The target was the epsilon subunit of the F1 ATP synthase from Mycoplasmatota, or possibly one domain of it: MLTKNTTHLKITVPNGIFYEGDVEIVTLKTPSGYIGIQKGRSPLFSSIEIGVLTIGHSTDDNHIKCYIGGGLVYVEKDKVNIITDDIINIDNIDISRAQKDKENIEMVLSNNKDTIDILKLETKLKKTLYRIQSYNLYKKQ

The starting binder was a nanobody of 115 residues: QVQLQESGGGLVQAGGSLRLSCAASGSISSIYNMTWYRQAPGKQREWVATMYSNGNTDYASSVEGRFTLSRDNAKNTVYLQMNSLKPEDTAVYYCNLWNRGNQYWGQGTQVTVSS

Predicted starting complex, target first:
């Protein structure tokens, strides 16, 4: 029987613990691109870019794909800590709500050309568009 | 190993109520999220609701206000109270959790809402 090489993943959100468990790999996007974090990874502290966070190997039927809209990752010996306020399992995306959010943001941007919050709204739109895109590409049947 | 058992499905008239149960047994960590999905014939599986380990809940917009999650920690059981049921709620309802990097599914329970 093969010994599993796992690292302890903990993902924390404002509502508490989003995920905690021993995993073979977690994959996420940093400013330097996508990285896979496995047991024995050298210490790392980095921001997380908008993208897909994958728990487990993508070829494993039990993997989880999540949309993540940013956060911080802190890797130490056999532990991976992620703090984020914007993560959702792609299988849990309410696509009707996401489409309505997109339409609402677009309406506000169209009607308020001179608002000082334009950058904030454009960031929200980018996140919303990525959630919709991630759902369309990865939603499991 | 973790085993999940759904129960509480059945046939009900529109406007009626049902309470689904998802009982978890086996080697369960104290920190897990439990999620309900549903799947109607010929449709994609749809997320319904999640109860987080801290007791907070989230609902799909199609069921918010009508469905309510609750938990009995002594029985390791999460309940889905479904009120004001509509024919569109007809589906097989599945519960799911993650434990130690593994995903667990129940067998599903059929909910049928007649007009």
């Amino acid at each position: 029987m093969l010994t599993k090489n796992t690292t302890h993943l903990k993902i924390t959100v404002p509502n508490g613990i989003f995920y905690e468990g021993d995993v073979e790999i977690v994959t996420l996007k940093t400013p330097s691109g996508y990285i896979g974090i496995q047991k024995g990874r050298s210490p790392l502290f980095s921001s997380i870019e908008i993208g897909v966070l994958t728990i487990g190997h993508s070829t494993d039927d039990n993997h989880i794909k999540c949309y993540i809209g940013g956060g911080l990752v802190y890797v130490e010996k056999d532990k991976v800590n992620i703090i984020t306020d914007d993560i959702i399992n792609i299988d849990n995306i309410d696509i009707s709500r996401a489409q309505k959010d997109k339409e609402n943001i677009e309406m506000v941007l169209s009607n308020n050309k001179d608002t000082i919050d334009i950058l904030k709204l454009e960031t929200k739109l980018k996140k919303t568009l990525y959630r919709i895109q991630s759902y369309n590409l990865y939603k499991k049947q | 190993q973790v085993q999940l058992q759904e129960s509480g499905g059945g046939l009900v008239q529109a406007g009626g109520s049902l309470r689904l149960s998802c009982a978890a047994s086996g080697s369960i960590s104290s920190i897990y999220n439990m999620t309900w999905y549903r799947q109607a014939p010929g449709k994609q599986r749809e997320w319904v609701a999640t109860m987080y380990s801290n007791g907070n809940t989230d609902y799909a917009s199609s069921v918010e206000g009508r469905f309510t999650l609750s938990r009995d920690n002594a029985k390791n059981t999460v309940y889905l109270q479904m009120n004001s049921l509509k024919p569109e709620d007809t589906a097989v309802y599945y519960c799911n959790l993650w434990n130690r990097g593994n995903q667990y599914w129940g067998q599903g329970t059929q909910v049928t809402v007649s007009s």

The site combined the target's strand from Ile17 to Glu20 with nearby Ile64, loop residues such as Asn15, Asn62 and Asn92, and Arg97 on a helix. The nanobody's three binding loops (CDRs) gathered around the strand, while its framework reached Asn92, Asp94 and the target's tail. Residues are numbered sequentially along each chain, not by an antibody scheme.

All structures and binding effects here, however believable, were computed rather than measured. Each mutant was built on the best design so far, called the working design, and compared with it.

## Tyr52Asn, Ser53Ile and Gln103Leu

With Tyr52Asn, Ser53Ile and Gln103Leu, the nanobody was predicted to bind far more loosely. The original residues had only grazed the target: Tyr52 at Phe18, Ser53 at Ile17, and Gln103 at Asn62 and His63. The mutant could not be placed reliably, and those light contacts did not reveal which mutation was responsible.

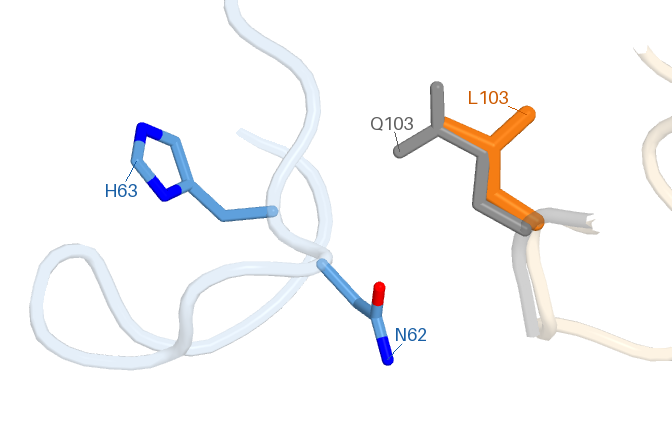
Gln103Leu overlaid on the earlier pose, with the old side chain gray, the new one orange, and target Asn62 and His63 blue. The close-ups each come from a single predicted structure, whose polar contacts are dashed; the discussion ignores those that don't recur across predictions.

## Ser53Gly

Ser53Gly was a large loss for predicted binding. This CDR2 serine had only brushed target Ile17, yet no convincing complex emerged without it. Glycine frees the backbone, so it may have loosened the loop's shape.

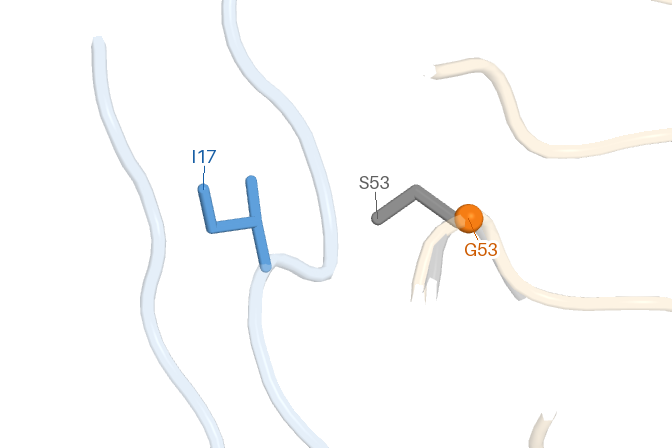
Ser53Gly overlaid on the earlier pose beside target Ile17.

## Gln103Arg

Given Gln103Arg, the nanobody was expected to bind far worse. The CDR3 glutamine had rested lightly against target Asn62 and His63, and the mutant had no dependable placement. A longer, positively charged side chain may have fitted poorly against that loop.

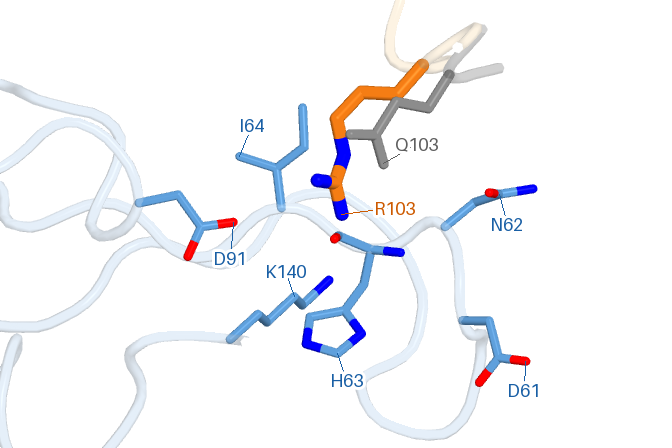
Gln103Arg overlaid on the earlier pose near target Asn62, His63 and Ile64.

## Gly101Tyr

After Gly101Tyr, modelled affinity fell far below that of the working design. The backbone of this CDR3 glycine had hydrogen-bonded to target Tyr19, whereas the mutant found no clear binding position. Such a close approach probably left little room for an aromatic ring.

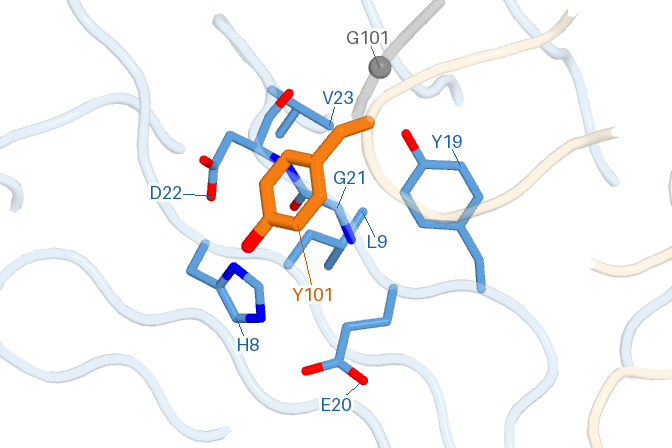
Gly101Tyr overlaid on the earlier pose along target Tyr19 to Val23.

## Asn54Tyr

The Asn54Tyr mutant was predicted to hold the target much more loosely. Asn54 in CDR2 had hydrogen-bonded to the backbone of target Asn15. A rigid tyrosine ring may not have fitted there, although the mutant complex was too uncertain to show this.

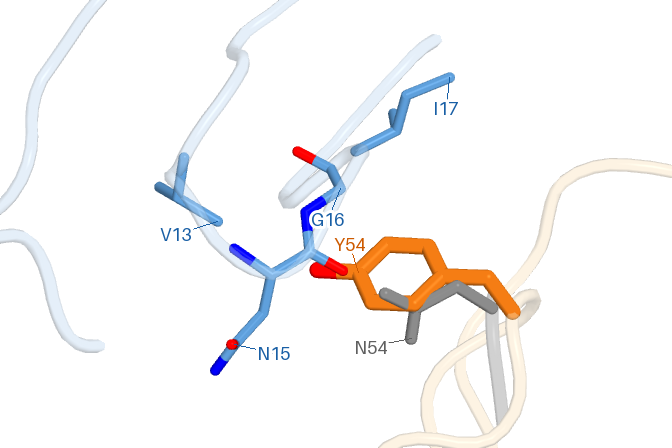
Asn54Tyr overlaid on the earlier pose near target Asn15, Gly16 and Ile17.

## Ile31Leu, Asn33Trp and Asn56Pro

Together, Ile31Leu, Asn33Trp and Asn56Pro were a heavy loss for computed binding. In CDR1, Ile31 had lain against target Ile17 and Glu20, and Asn33 had bonded to the backbone of target Phe18. Asn56 in CDR2 had bonded to target Asn15. No reliable complex remained, and altered branching, added bulk or proline's constrained backbone could each have been the cause.

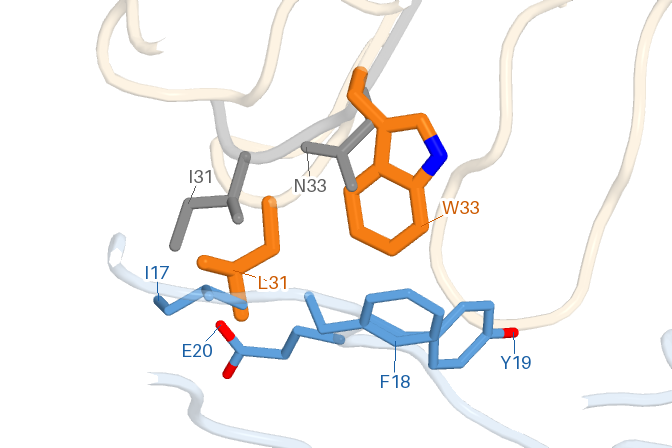
Asn33Trp and Ile31Leu overlaid on the earlier pose along target Ile17 to Glu20.

## Arg100Glu

With Arg100Glu, much weaker binding was expected. Arg100 in CDR3 had skimmed target Gly21 and Asp22, and the mutant could not be positioned with confidence. Reversing the charge put an acid near the target's Glu20 and Asp22, making repulsion a likely explanation.

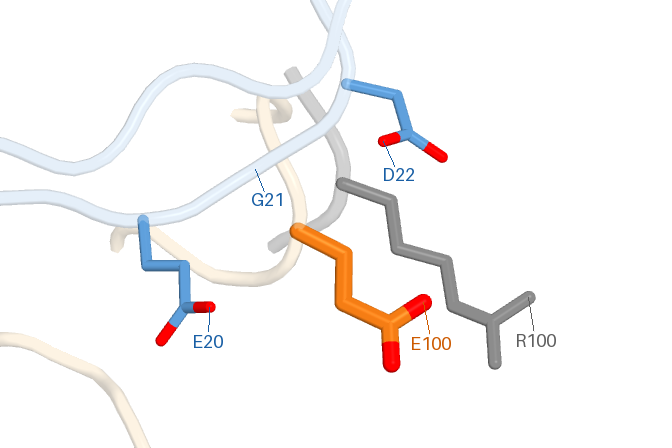
Arg100Glu overlaid on the earlier pose beside target Glu20, Gly21 and Asp22.

## Asn33Gln

Asn33Gln brought a large gain in predicted affinity and entered the working design. Glutamine, one carbon longer, kept the hydrogen bond to the backbone of target Phe18 and also packed against that residue. Nearby, binder Tyr32 took over from Ile31 against target Ile17 and Glu20, adding a hydrogen bond to the latter. The benefit may have come from this wider resettling of CDR1.

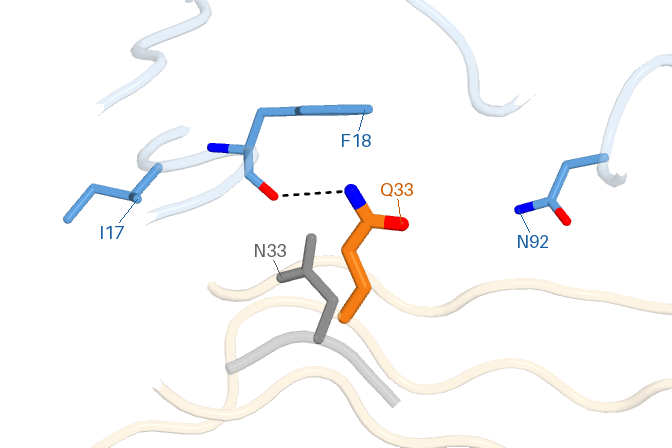
Asn33Gln with target Ile17, Phe18 and Asn92.

## Asn54Ser, Asn99Gly and Arg100Asn

Carrying Asn54Ser, Asn99Gly and Arg100Asn, the nanobody was predicted to bind more tightly, and all three mutations were kept. The contacts did not explain why. Ser54 lost the hydrogen bond to target Asn15, position 99 had no steady contact before or after, and Asn100 gave up a salt bridge that arginine had by then formed with target Glu20. Even the bond from binder Gln33 to target Phe18 disappeared.

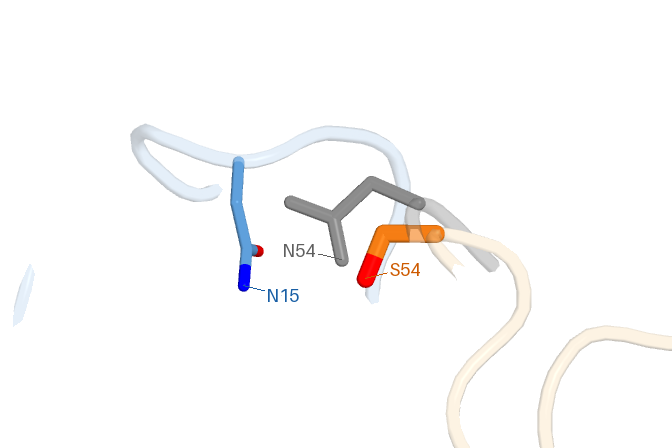
Asn54Ser beside target Asn15.

## Gln103Lys

Gln103Lys was a loss for modelled binding. Glutamine had been hydrogen-bonding to the backbone of target Asn62. Lysine bonded to the backbone of His63 instead and lay against Asn62 and Ile64. Extra contacts also appeared elsewhere, but taken with the arginine mutant, the result suggested that this target loop preferred a neutral amide to a positive charge.

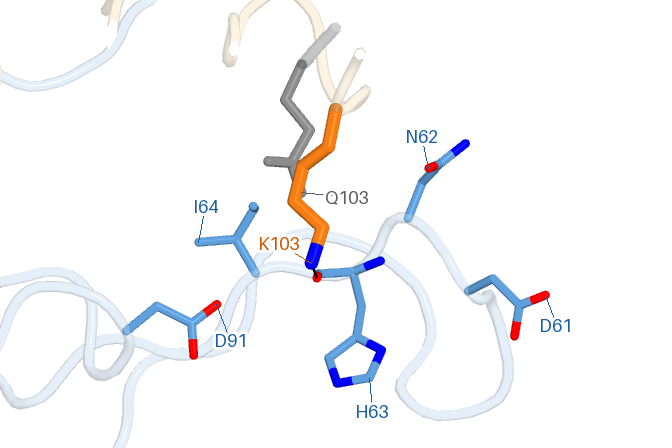
Gln103Lys among target Asn62, His63 and Ile64.

## Tyr32Arg

Given Tyr32Arg, the nanobody was expected to bind far worse. Tyrosine had covered target Ile17 and Glu20 and hydrogen-bonded to the glutamate, whereas arginine hardly reached Glu20. An opposite charge was apparently no substitute for the ring's packing.

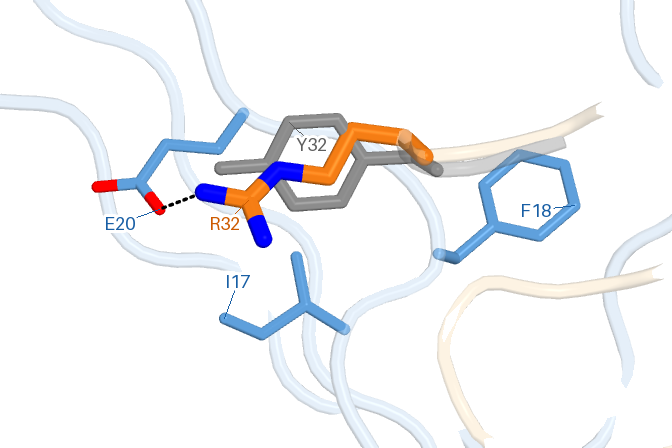
Tyr32Arg with target Ile17, Phe18 and Glu20.

## Thr50Ser, Asp58Phe and Trp98Ile

After Thr50Ser, Asp58Phe and Trp98Ile, computed affinity dropped sharply. Thr50 had hydrogen-bonded to target Asn92, Asp58 had formed a salt bridge with target Arg97, and Trp98 had nestled among target Phe18, Tyr19, Ile64 and Asn89. The mutant settled elsewhere, with Ser50 near target Leu129, Phe58 against Lys126 and Leu129, and Ile98 against Glu106 and Ser110. Changing three anchors at once probably cost it the original site.

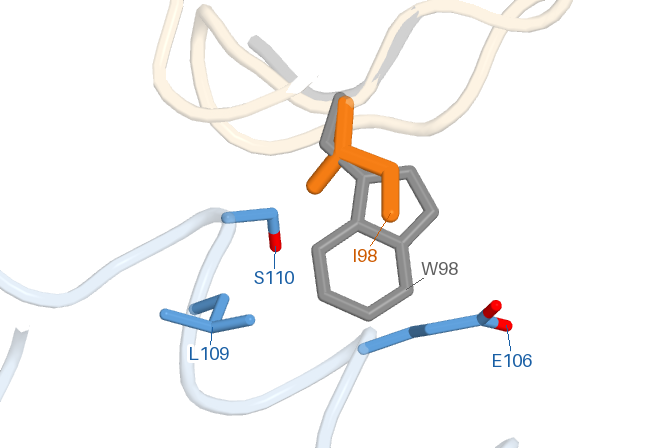
Trp98Ile near target Glu106, Leu109 and Ser110, with the old binder overlaid on the new pose.

## Asp58Asn

The Asp58Asn mutant was predicted to bind far more loosely, and it yielded no trustworthy complex. Asparagine has nearly the shape of aspartate but lacks its charge, which pointed to the salt bridge with target Arg97 as an important support for this working design.

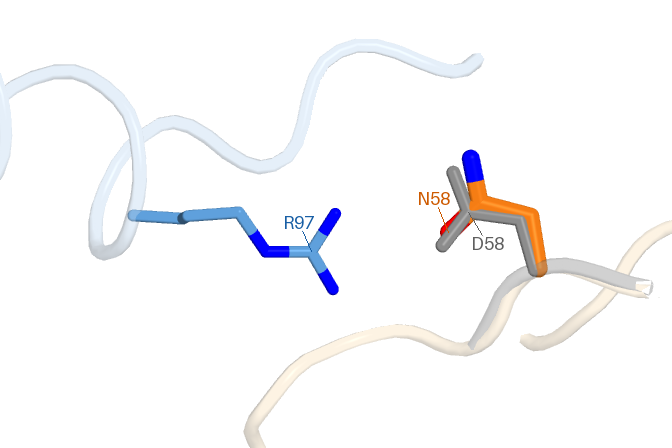
Asp58Asn overlaid on the earlier pose beside target Arg97.

## Tyr32Val, Ser54Asn and Gly101Pro

Tyr32Val, Ser54Asn and Gly101Pro amounted to a loss for predicted binding. Val32 met target Tyr19 in place of Ile17 and Glu20, while Asn54 recovered its bond to the backbone of target Asn15. Pro101 leaned on target Asp22 and lacked glycine's backbone bond to Tyr19. The losses at binder positions 32 and 101 may have outweighed the recovered bond.

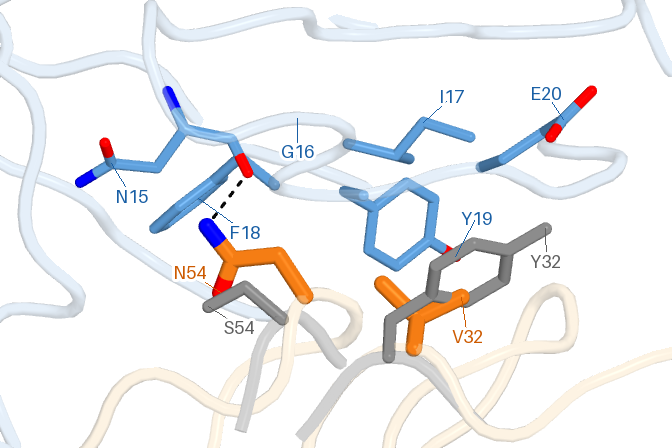
Tyr32Val and Ser54Asn along target Asn15 to Glu20.

## Thr50Ala

With Thr50Ala, the nanobody was expected to bind much worse. Alanine lacks the hydroxyl through which this CDR2 threonine had bonded to target Asn92, and no well-defined complex was found. That small polar contact seemed to matter considerably.

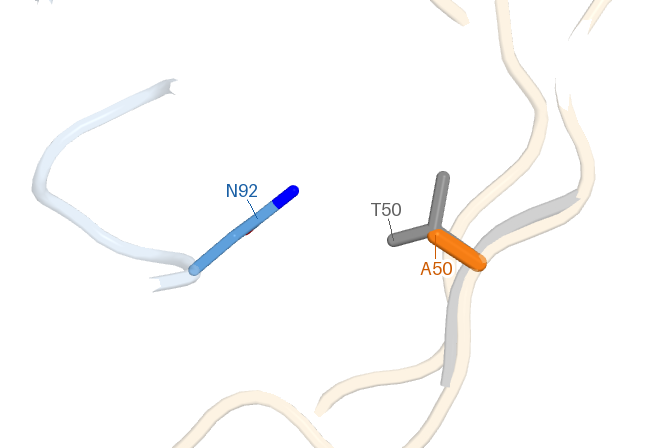
Thr50Ala overlaid on the earlier pose beside target Asn92.

## Tyr32Leu, Ser54Arg and Tyr59Asp

After Tyr32Leu, Ser54Arg and Tyr59Asp, modelled affinity was about level with the working design, which stayed unchanged. Leu32 packed against target Ile17, Tyr19 and Glu20, plausibly standing in for the ring, and Arg54 lay along target Asn15 and Gly16. Binder position 59 bonded to target Arg97 through its backbone, a contact that survived the change of side chain.

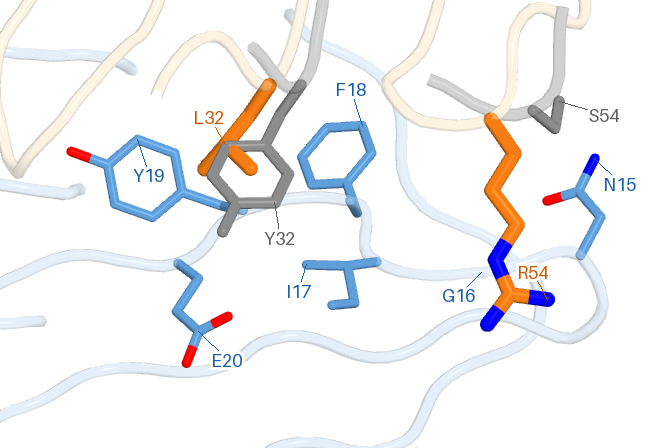
Tyr32Leu and Ser54Arg along target Asn15 to Glu20.

## Gln33Asn

With Gln33Asn, a return to the starting residue, the nanobody was predicted to bind more tightly, and this became the working design. Glutamine had been left only grazing target Phe18 and Asn92, and asparagine restored the bond to the Phe18 backbone. Binder Tyr32 lost its contacts, but Ile31 returned to target Glu20, while Asn56 and Asn100 gained bonds to the target backbone at Asn15 and Glu20, respectively.

The Phe18 bond had also reappeared in several mutants that brought no gain, so it was probably not the whole explanation. The better length at position 33 seemed to depend on the other loops, which had changed since glutamine was adopted.

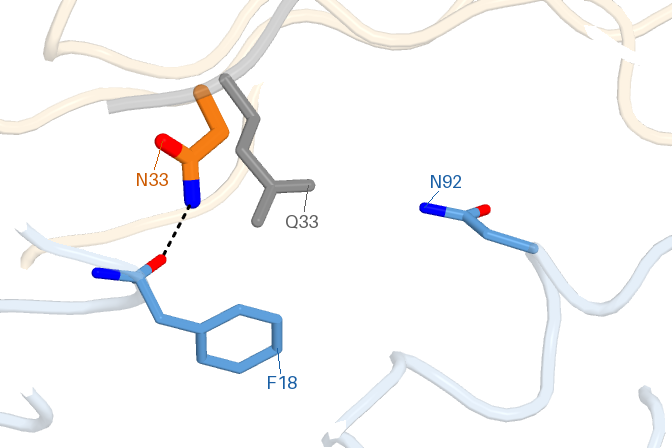
Gln33Asn with target Phe18 and Asn92.

## Tyr52Phe, Asn56Tyr and Asn100Gly

Tyr52Phe, Asn56Tyr and Asn100Gly were a large loss for computed binding. Tyr52 had rested on target Phe18, and Asn56 had bonded to the backbone of target Asn15. Asn100 had lain across target Gly21, with bonds to the backbone on either side. The mutant had no credible placement. Losing two amides was a plausible cause, but no single mutation could be blamed.

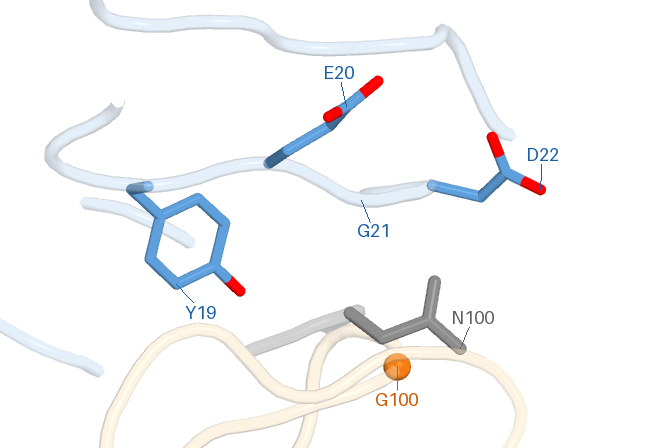
Asn100Gly overlaid on the earlier pose along target Tyr19 to Asp22.

## What this target wants

The best design overall was the one reached with Gln33Asn: QVQLQESGGGLVQAGGSLRLSCAASGSISSIYNMTWYRQAPGKQREWVATMYSSGNTDYASSVEGRFTLSRDNAKNTVYLQMNSLKPEDTAVYYCNLWGNGNQYWGQGTQVTVSS

It was predicted to bind far better than the starting nanobody. Because position 33 had come full circle, it differed only by Asn54Ser, Asn99Gly and Arg100Asn, which arrived together and shared the credit.

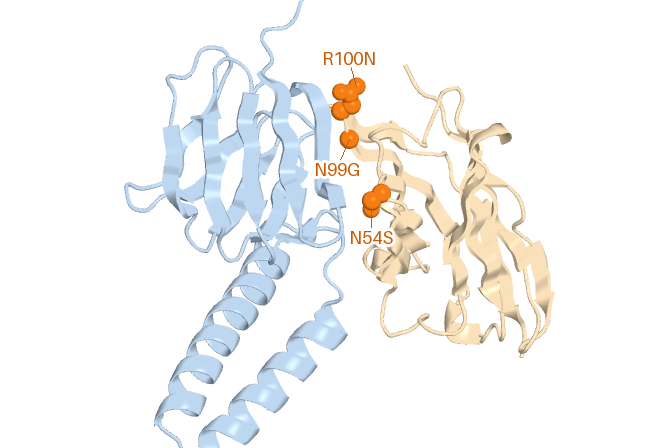
The final complex, with the target pale blue, the binder pale orange, and side chains that differ from the start as orange spheres.

The predictions favored compact, neutral polar residues that could hydrogen-bond to the target's backbone. On the binder, these were Asn56 at target Asn15, Asn100 along Glu20 to Asp22, Gln103 at Asn62 and His63, and an amide at position 33, its length matched to the other loops, at Phe18. They also favored keeping Ser53 and Gly101, perhaps for loop shape and a close approach.

Binder Trp98 and Tyr52 supplied aromatic packing around target Phe18, although neither was mutated alone, and a hydrophobic or aromatic residue at 31 or 32 covered the same strand. Further out, the predictions favored Thr50 for its bond to target Asn92 and an acid at 58, though its salt bridge to target Arg97 was not among the final contacts. Binder Tyr37, Gln44, Arg45, Trp47, Tyr59 and Ser61 completed the interface.

The changes the predictions argued against were an acid at binder position 100, a positive charge at 32 or 103, tyrosine at 54 or 101, glycine at 53, and removal of the hydroxyl at 50 or the charge at 58.